Researcher: The target is a stress-response A/B barrel domain-containing protein from Dictyostelium: MEESSNKSLEHIVFFMLKPFENDEMETIKKIIYEISLINGVVYCFFEKNLSERSKGYNYFLRIGLESENDLLVYQTHNSHTKLKKFLKNYEIDILILDFYIPKIYKHHPSTQNSKINKLVL

The starting nanobody, numbered sequentially along its chain, is: QVQLVESGGGLVQAGGSLRLSCAASGSIISKHRMGWYRQAPGKQRELVAAIYANDLTIYADSVKGRFTISRDNAKNTVYLQMNSLKPGDTAVYYCNLKERSRDSIKKYWGQGTQVTVSS

Modelled complex:
């Protein structure tokens, strides 16, 4: 992989999940907040898929990362392990996407988009 | 016909301990999510602790480090060990079972057991 000052990594997981309730969603929100505090995580979203063309993938996790090394840091972090173990109780299937985007499109916590990150949960 | 029967509640002084039990019949608890909830007068029922089939445990922030959820699969019973009790822990405690399928959740509740913590 080539590191570039103009590119950062996106990590997306599409989930096919069994249904869950509000207190279970609150648990997810707390874990998502913890993940958003990991060094190298620019943003972290866990949201319902609004498309009727979802093929049953009803939720997704989207994580903006500053670099590929930050994916490894995230994947070994206790908050990631907790989220994975929690969601495994509901998991029917997953699909994972990792790809690079230009850094000029990545929002920062101190921008208007960082407020959107905090409101999505 | 799932039934959940709580026991072990009572009156205890602040700083004390209690152990709640929830005996289940009509469902194998090791296959499902079990939880303890509590409700104080005039307040909404809130999650206290949960244990999942894969042994993951979840706690409310207000009880972390003081309460421990566990289960005994041979007795089909879930427990809540409550240490360092505070007057704010006073509530009716309810056992909950969630049986989850691809498309639905079946929920069962016990009748509740009163815990009263005096200062």
């Amino acid at each position: 992989m080539e590191e570039s000052s103009n590119k950062s990594l996106e990590h997306i997981v599409f989930f096919m999940l069994k249904p869950f309730e509000n207190d279970e969603m609150e648990t997810i929100k707390k874990i998502i907040y913890e993940i958003s505090l990991i060094n190298g995580v620019v943003y972290c979203f866990f949201e319902k898929n609004l498309s009727e063309r979802s093929k049953g993938y009803n939720y997704f996790l989207r994580i903006g990362l500053e670099s590929e090394n930050d994916l490894l840091v995230y994947q070994t972090h206790n908050s990631h392990t907790k989220l994975k173990k929690f969601l495994k109780n509901y998991e029917i299937d997953i699909l994972i996407l990792d790809f690079y985007i230009p850094k000029i499109y990545k929002h920062h916590p101190s921008t208007q988009n960082s407020k959107i990150n905090k409101l999505v949960l | 016909q799932v039934q959940l029967v709580e026991s072990g509640g009572g009156l205890v002084q602040a700083g004390g301990s209690l152990r709640l039990s929830c005996a289940a019949s009509g469902s194998i608890i090791s296959k499902h999510r079990m939880g303890w909830y509590r409700q104080a007068p005039g307040k909404q029922r809130e999650l206290v602790a949960a244990i999942y089939a894969n042994d993951l445990t979840i706690y409310a922030d207000s009880v972390k480090g003081r309460f421990t959820i566990s289960r005994d699969n041979a007795k089909n019973t879930v427990y809540l060990q409550m240490n360092s009790l505070k007057p704010g822990d006073t509530a009716v405690y309810y056992c909950n079972l969630k049986e989850r399928s691809r498309d639905s959740i079946k929920k069962y509740w016990g009748q509740g057991t009163q815990v009263t913590v005096s200062s």

Modeller: Every structure and outcome here is computed rather than measured, so read each effect on binding as a prediction.

Researcher: What happens with tyrosine 52 to asparagine, in the binder's CDR2?

Modeller: It is predicted to diminish binding sharply. Tyr52 lies against the target's Phe86, Asn89 and Tyr90 and hydrogen-bonds to Tyr90, whereas the variant has no reliable bound arrangement. Asparagine may be too short to reach across this helical patch. The starting design remains the template, the best so far, on which each step builds.

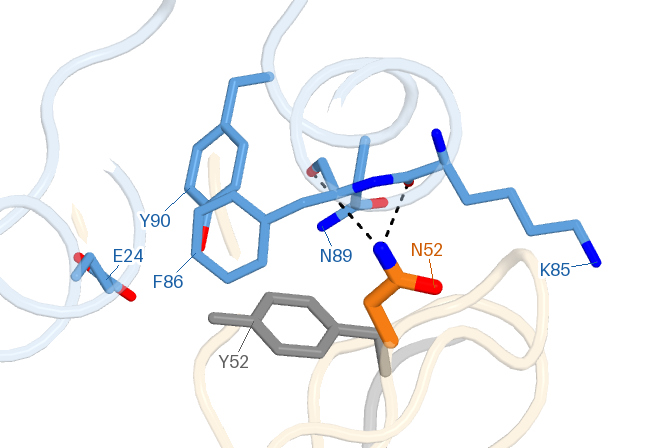
Tyrosine 52 (gray) to asparagine (orange), with target residues Glu24, Lys85, Phe86, Asn89 and Tyr90 in blue. Here and below, any dashes link polar atoms that lie close in one sampled model; the discussion ignores those that don't recur across predictions.

Researcher: And aspartate 103 to histidine, in CDR3?

Modeller: That is computed to be neutral, so the template stays. Either side chain only grazes the target's Pro19, which probably explains why removing the charge matters little.

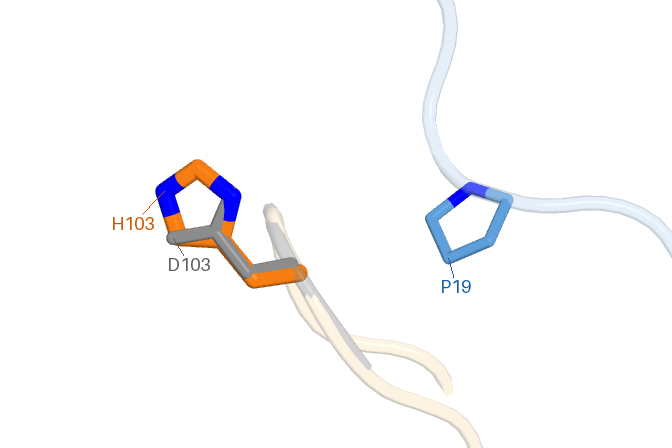
Aspartate 103 to histidine, beside the target's Pro19.

Researcher: What about isoleucine 58 to serine, in CDR2?

Modeller: It is inferior by the score. Ile58 rests on the target's Thr27 and Phe86, while serine just brushes Thr27. The binder's Tyr52 also trades its hydrogen bond with target Tyr90 for bonds to Asp23 and Thr27, and framework Tyr37 loses its bond to target Asp23. Removing hydrophobic bulk seems to let the interface shift.

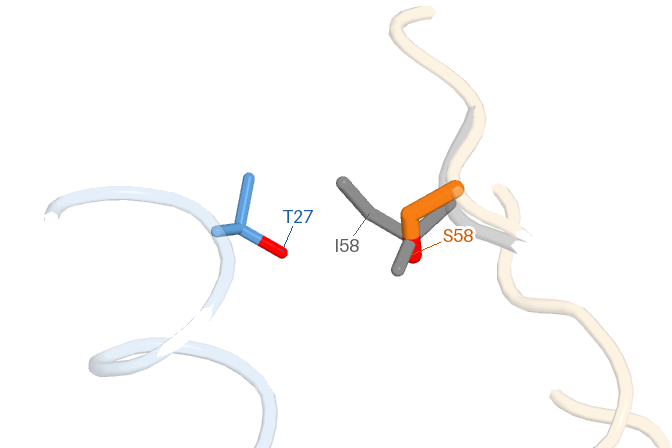
Isoleucine 58 to serine near target Thr27, with the old binder overlaid on the new pose.

Researcher: How does leucine 56 to tyrosine, also in CDR2, fare?

Modeller: Predicted binding is about the same, and the substitution is not kept. Tyrosine retains leucine's contacts with the target's Lys85 and Phe86 and adds Lys82, but the binder's Ile58 comes off target Thr27. The gain and loss may offset each other.

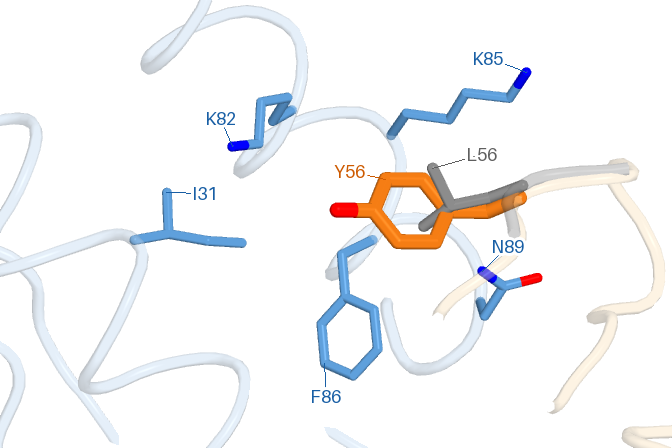
Leucine 56 to tyrosine, among target Ile31, Lys82, Lys85, Phe86 and Asn89.

Researcher: Suppose isoleucine 58 to leucine is combined with aspartate 103 to histidine?

Modeller: The pair is predicted to destabilize the complex severely, leaving no dependable placement for the binder. Histidine 103 alone is neutral, so suspicion falls on leucine, whose different branching may fit poorly against the target's Thr27 and Phe86. A joint effect remains possible.

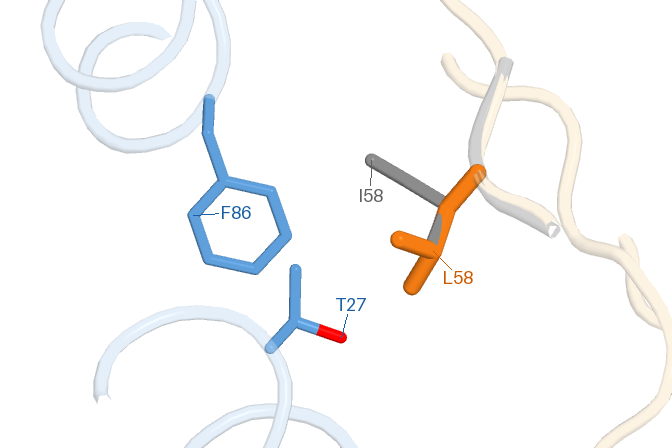
Isoleucine 58 to leucine near target Thr27 and Phe86, with the variant overlaid on the earlier pose.

Researcher: What about two CDR2 substitutions, tyrosine 52 to glutamine and leucine 56 to phenylalanine?

Modeller: Together they are predicted to boost binding, and this becomes the template. Gln52 keeps the contacts with target Phe86 and Tyr90, including the hydrogen bond, though it leaves Asn89. Phe56 adds target Lys82 to Lys85 and Phe86, and the binder's Arg33 settles against target Glu24. Glutamine is one carbon longer than asparagine, which may give it enough reach, but this step cannot divide the credit.

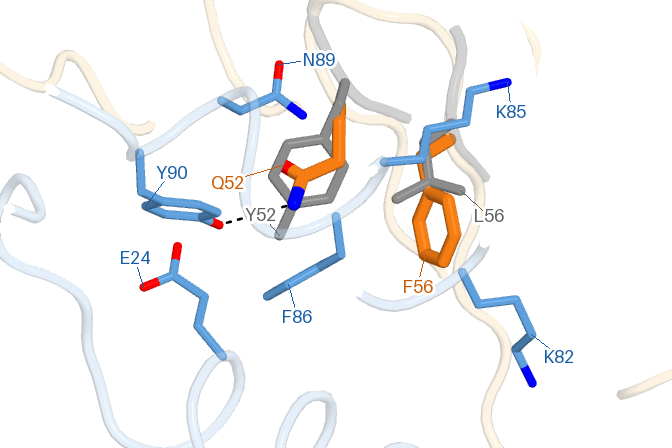
Tyrosine 52 to glutamine and leucine 56 to phenylalanine, with target Lys82, Lys85, Phe86 and Tyr90.

Researcher: In CDR1, what does arginine 33 to asparagine do?

Modeller: It is computed to be highly unfavorable. Arg33 forms salt bridges with the target's Asp23 and Glu24, and with asparagine no trustworthy complex emerges. A short, neutral side chain presumably lacks both the reach and the charge for this acidic pair.

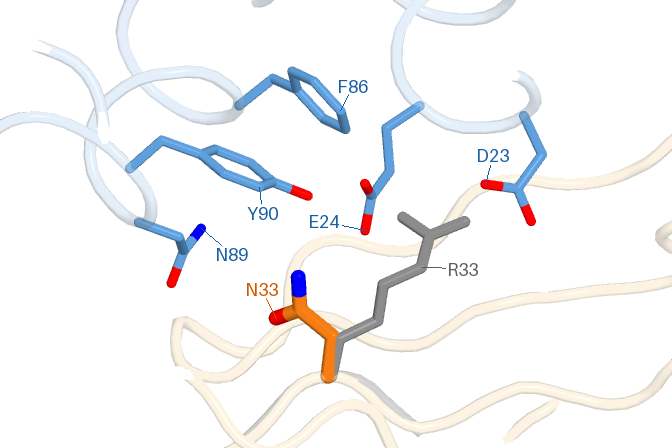
Arginine 33 to asparagine near target Asp23 and Glu24, with the variant overlaid on the earlier pose.

Researcher: And isoleucine 105 to leucine, in CDR3?

Modeller: It is level with the template by the score and is not adopted. Ile105 spans the target's loop residues Pro19, Phe20 and Glu21, while leucine meets only Glu21. The contacts don't explain why that loss is tolerated.

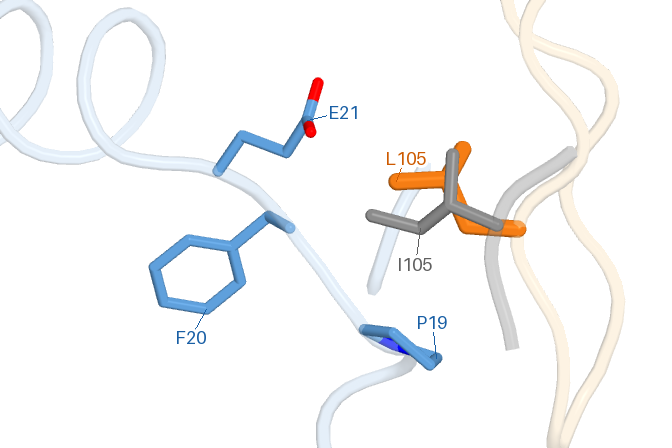
Isoleucine 105 to leucine, beside target Pro19, Phe20 and Glu21.

Researcher: Staying in CDR3, how about arginine 100 to lysine with arginine 102 to tyrosine?

Modeller: This step is predicted to diminish binding greatly. In the template, Arg100 touches the target's Lys18 and Tyr90, hydrogen-bonds to the Pro19 backbone and forms a salt bridge with Glu24. The binder's Arg102 leans on target Ile92. The variant cannot be placed with confidence, despite keeping a positive charge at 100, and either substitution could be responsible.

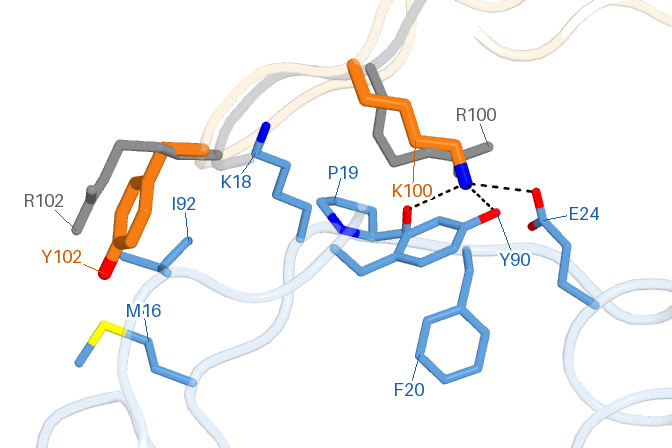
Arginine 100 to lysine and arginine 102 to tyrosine, with target Lys18, Pro19, Glu24, Tyr90 and Ile92.

Researcher: What of the position between them, serine 101 to asparagine?

Modeller: The predicted stability of the complex is essentially unchanged, so serine stays. Both residues merely skim the target's Lys18 and Pro19. The binder's Gln52 gains contact with target Asn89, to no evident benefit.

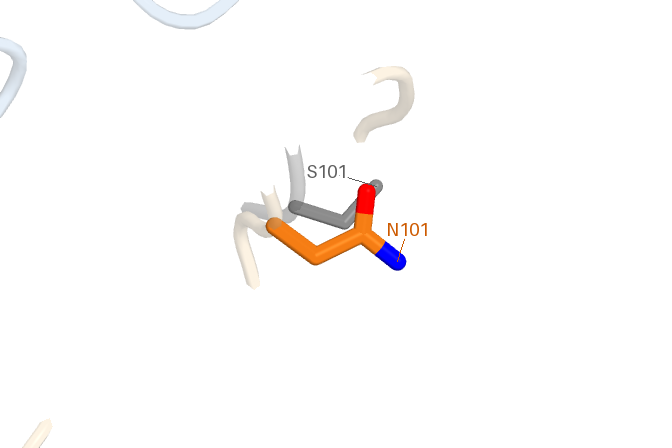
Serine 101 to asparagine, with no target residue close enough to draw.

Researcher: Back in CDR2, what about asparagine 54 to aspartate plus isoleucine 58 to leucine?

Modeller: That is far inferior by the score, with no credible bound structure. Asn54 normally sits against the target's Lys85 and Asn89, hydrogen-bonding to the backbone of the first and to the second. Aspartate lacks the amide's hydrogen-bond donor, which could matter. However, leucine 58 again replaces the isoleucine facing target Thr27 and Phe86, so the blame cannot be assigned.

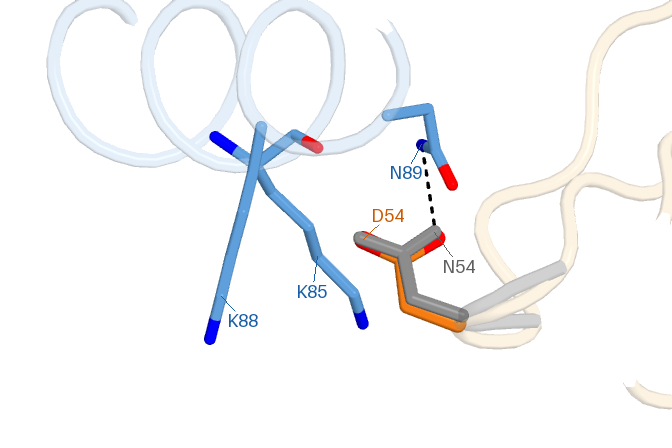
Asparagine 54 to aspartate, beside target Lys85, Lys88 and Asn89.

Researcher: How does arginine 33 to isoleucine compare with the template?

Modeller: It is predicted to destabilize the complex greatly, and the binder's position becomes uncertain. Isoleucine cannot form the salt bridges to target Asp23 and Glu24. With both a polar and a hydrophobic replacement faring badly, this CDR1 site appears to need a long, positive side chain.

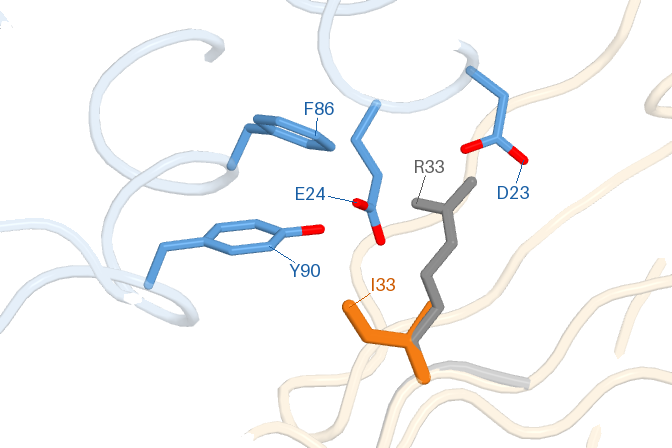
Arginine 33 to isoleucine near target Asp23 and Glu24, with the variant overlaid on the earlier pose.

Researcher: What does the reversion of phenylalanine 56 to leucine show?

Modeller: It is computed to be about neutral, and the template keeps Phe56. Leucine gives up target Lys82 while holding Lys85 and Phe86, and the binder's Gln52 loses its packing and hydrogen bond with target Tyr90. Those contacts therefore seem dispensable here. Since this variant differs from the start only by Gln52, glutamine probably supplies most of the earlier pair's gain.

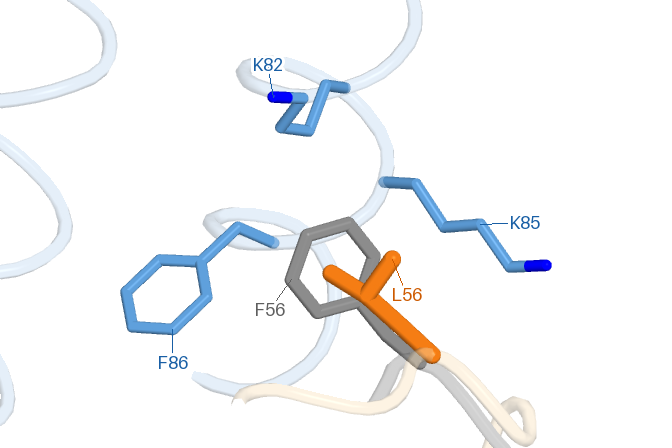
Phenylalanine 56 to leucine, with target Lys82, Lys85 and Phe86.

Researcher: And serine 101 to leucine, in CDR3?

Modeller: This one is computed to be unfavorable. Like serine, leucine hardly reaches the target's Lys18 and Pro19, while the binder's Gln52 shifts its packing from target Tyr90 to Asn89. The contacts offer no clear cause, though a position at the rim may suit polar serine or asparagine better than a greasy side chain.

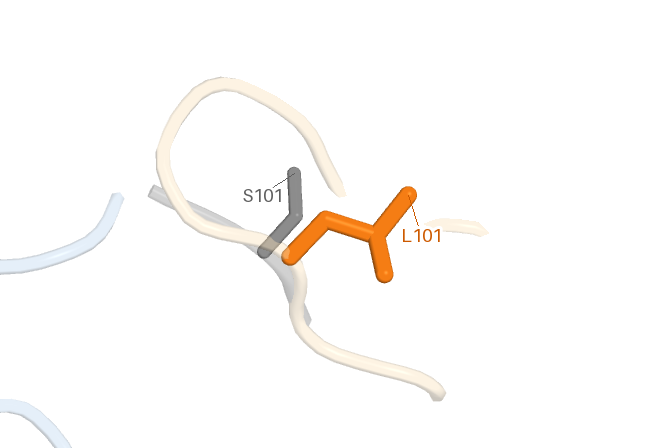
Serine 101 to leucine, with no target residue near enough to appear.

Researcher: What happens with arginine 100 to threonine, in the same loop?

Modeller: It is predicted to stabilize the complex and joins the template. Thr100 nestles against the target's Lys18 and Pro19, giving up arginine's salt bridge, backbone hydrogen bond and Tyr90 contact.

Elsewhere, framework Leu47 meets target Asp23, and the binder's Gln52 exchanges packing against target Tyr90 for contact with Asn89 and a hydrogen bond to the Phe86 backbone. The binder also loses Arg33's salt bridge to target Asp23 and Asn54's hydrogen bond to target Asn89. Perhaps the smaller residue lets the surfaces settle together better. Losing Arg100 alone is thus unlikely to explain the step with Lys100 and Tyr102.

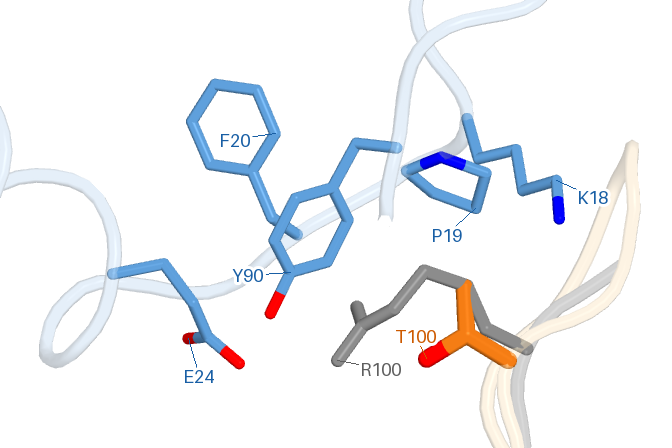
Arginine 100 to threonine, among target Lys18, Pro19, Phe20, Glu24 and Tyr90.

Researcher: What about isoleucine 105 to threonine?

Modeller: That is predicted to diminish binding. Packing along the target's Pro19, Phe20 and Glu21 gives way to a hydrogen bond with the Pro19 backbone. The binder's Arg33 and Lys98 gain salt bridges to target Asp23, but its Leu47 leaves that residue and its Gln52 loses the bond to target Tyr90. As leucine is tolerated at 105, hydrophobic character seems to matter there.

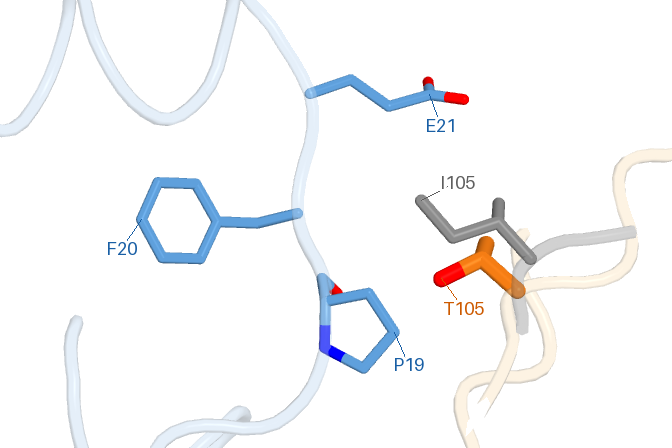
Isoleucine 105 to threonine, beside target Pro19, Phe20 and Glu21.

Researcher: In CDR2, how does glutamine 52 to glutamate do?

Modeller: It is superior by the score and is carried forward. Glu52 lies against the target's Phe86, Asn89 and Tyr90, keeping the Tyr90 hydrogen bond but not the one to the Phe86 backbone. Nearby, the binder's Asn54 gains packing and hydrogen bonds with target Asn89, although its Ile58 parts from target Phe86. Glutamate preserves glutamine's length, and its charge may suit this lysine-rich helix, though it forms no salt bridge with the target.

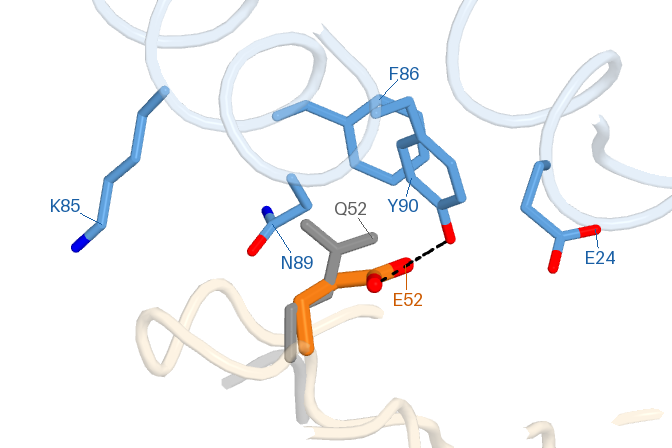
Glutamine 52 to glutamate, with target Glu24, Lys85, Phe86, Asn89 and Tyr90.

Researcher: And glutamate 52 to arginine, together with isoleucine 105 to leucine?

Modeller: The combination is computed to be strongly unfavorable and yields no convincing complex. Leucine 105 is neutral in an earlier template, making arginine the likelier cause. It may crowd the target's Phe86, Asn89 and Tyr90, where glutamate fits, or be repelled by nearby positive charges.

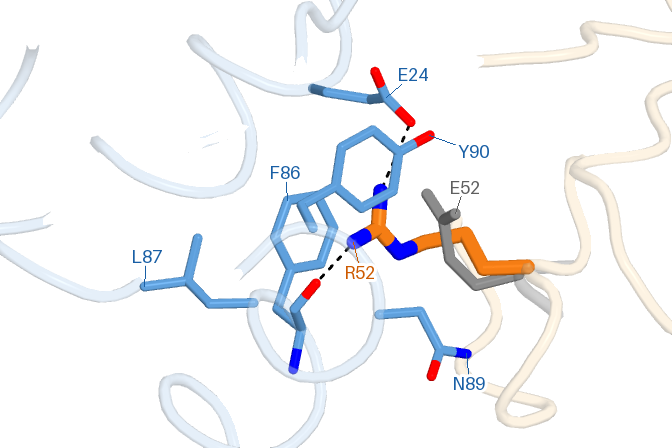
Glutamate 52 to arginine, among target Glu24, Phe86, Leu87, Asn89 and Tyr90.

Researcher: What about asparagine 54 to glutamine in CDR2, with arginine 102 to tyrosine in CDR3?

Modeller: By the score, this is much inferior to the template. Gln54 loses asparagine's hydrogen bonds and only grazes the target's Lys85, Lys88 and Asn89, while Tyr102 keeps arginine's contact with target Ile92. The binder's Ile58 regains target Phe86, but its Leu47 and Glu52 leave target Asp23 and Asn89, respectively. The lost bonds point toward position 54, yet Tyr102 also appears in another poor pair, and neither substitution is tested alone.

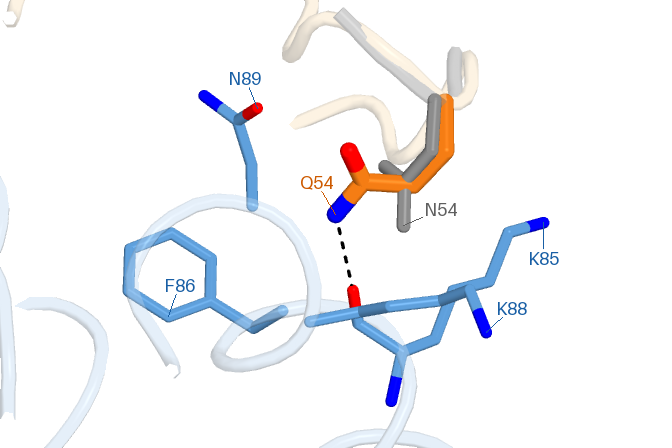
Asparagine 54 to glutamine, beside target Lys85, Phe86, Lys88 and Asn89.

Researcher: Which design comes out best overall?

Modeller: The one carrying tyrosine 52 to glutamate, leucine 56 to phenylalanine and arginine 100 to threonine. It is far superior to the start by the score, and its interface is predicted with confidence: QVQLVESGGGLVQAGGSLRLSCAASGSIISKHRMGWYRQAPGKQRELVAAIEANDFTIYADSVKGRFTISRDNAKNTVYLQMNSLKPGDTAVYYCNLKETSRDSIKKYWGQGTQVTVSS

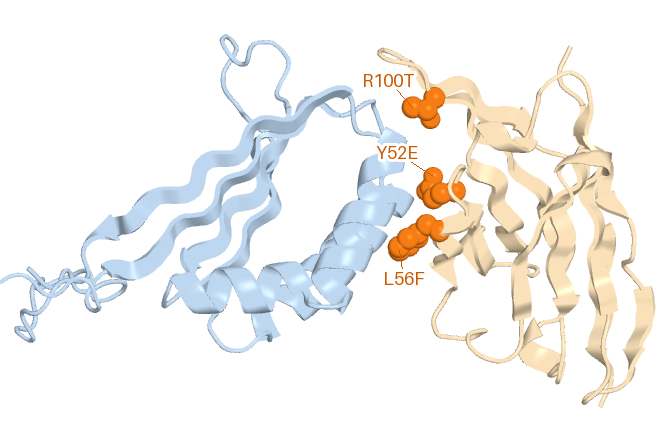
The final complex, with the target pale blue, the binder pale orange and side chains that differ from the start as orange spheres.

Researcher: So what does this target want from a binder?

Modeller: The predictions favor positive side chains facing its acidic Glu21 and Glu24, supplied by the binder's Arg33, Lys98 and Lys107, although only Arg33 is probed by substitution. Framework Tyr37 and Leu47 meet target Asp23, and framework Asp61 pairs with target Lys30.

Against the target helix bearing Phe86, Asn89 and Tyr90, they favor a medium-length polar residue at binder position 52, preferably glutamate, with a hydrogen-bonding asparagine at 54 and isoleucine retained at 58. Position 56 accepts leucine or an aromatic ring. Along the target loop from Lys18 to Glu21, they favor compact threonine at 100 and hydrophobic isoleucine or leucine at 105.

They argue against asparagine or isoleucine at 33, asparagine at 52, serine at 58, leucine at 101 and threonine at 105. Arginine at 52, aspartate or glutamine at 54, leucine at 58, lysine at 100 and tyrosine at 102 also look risky, but that evidence comes only from paired substitutions.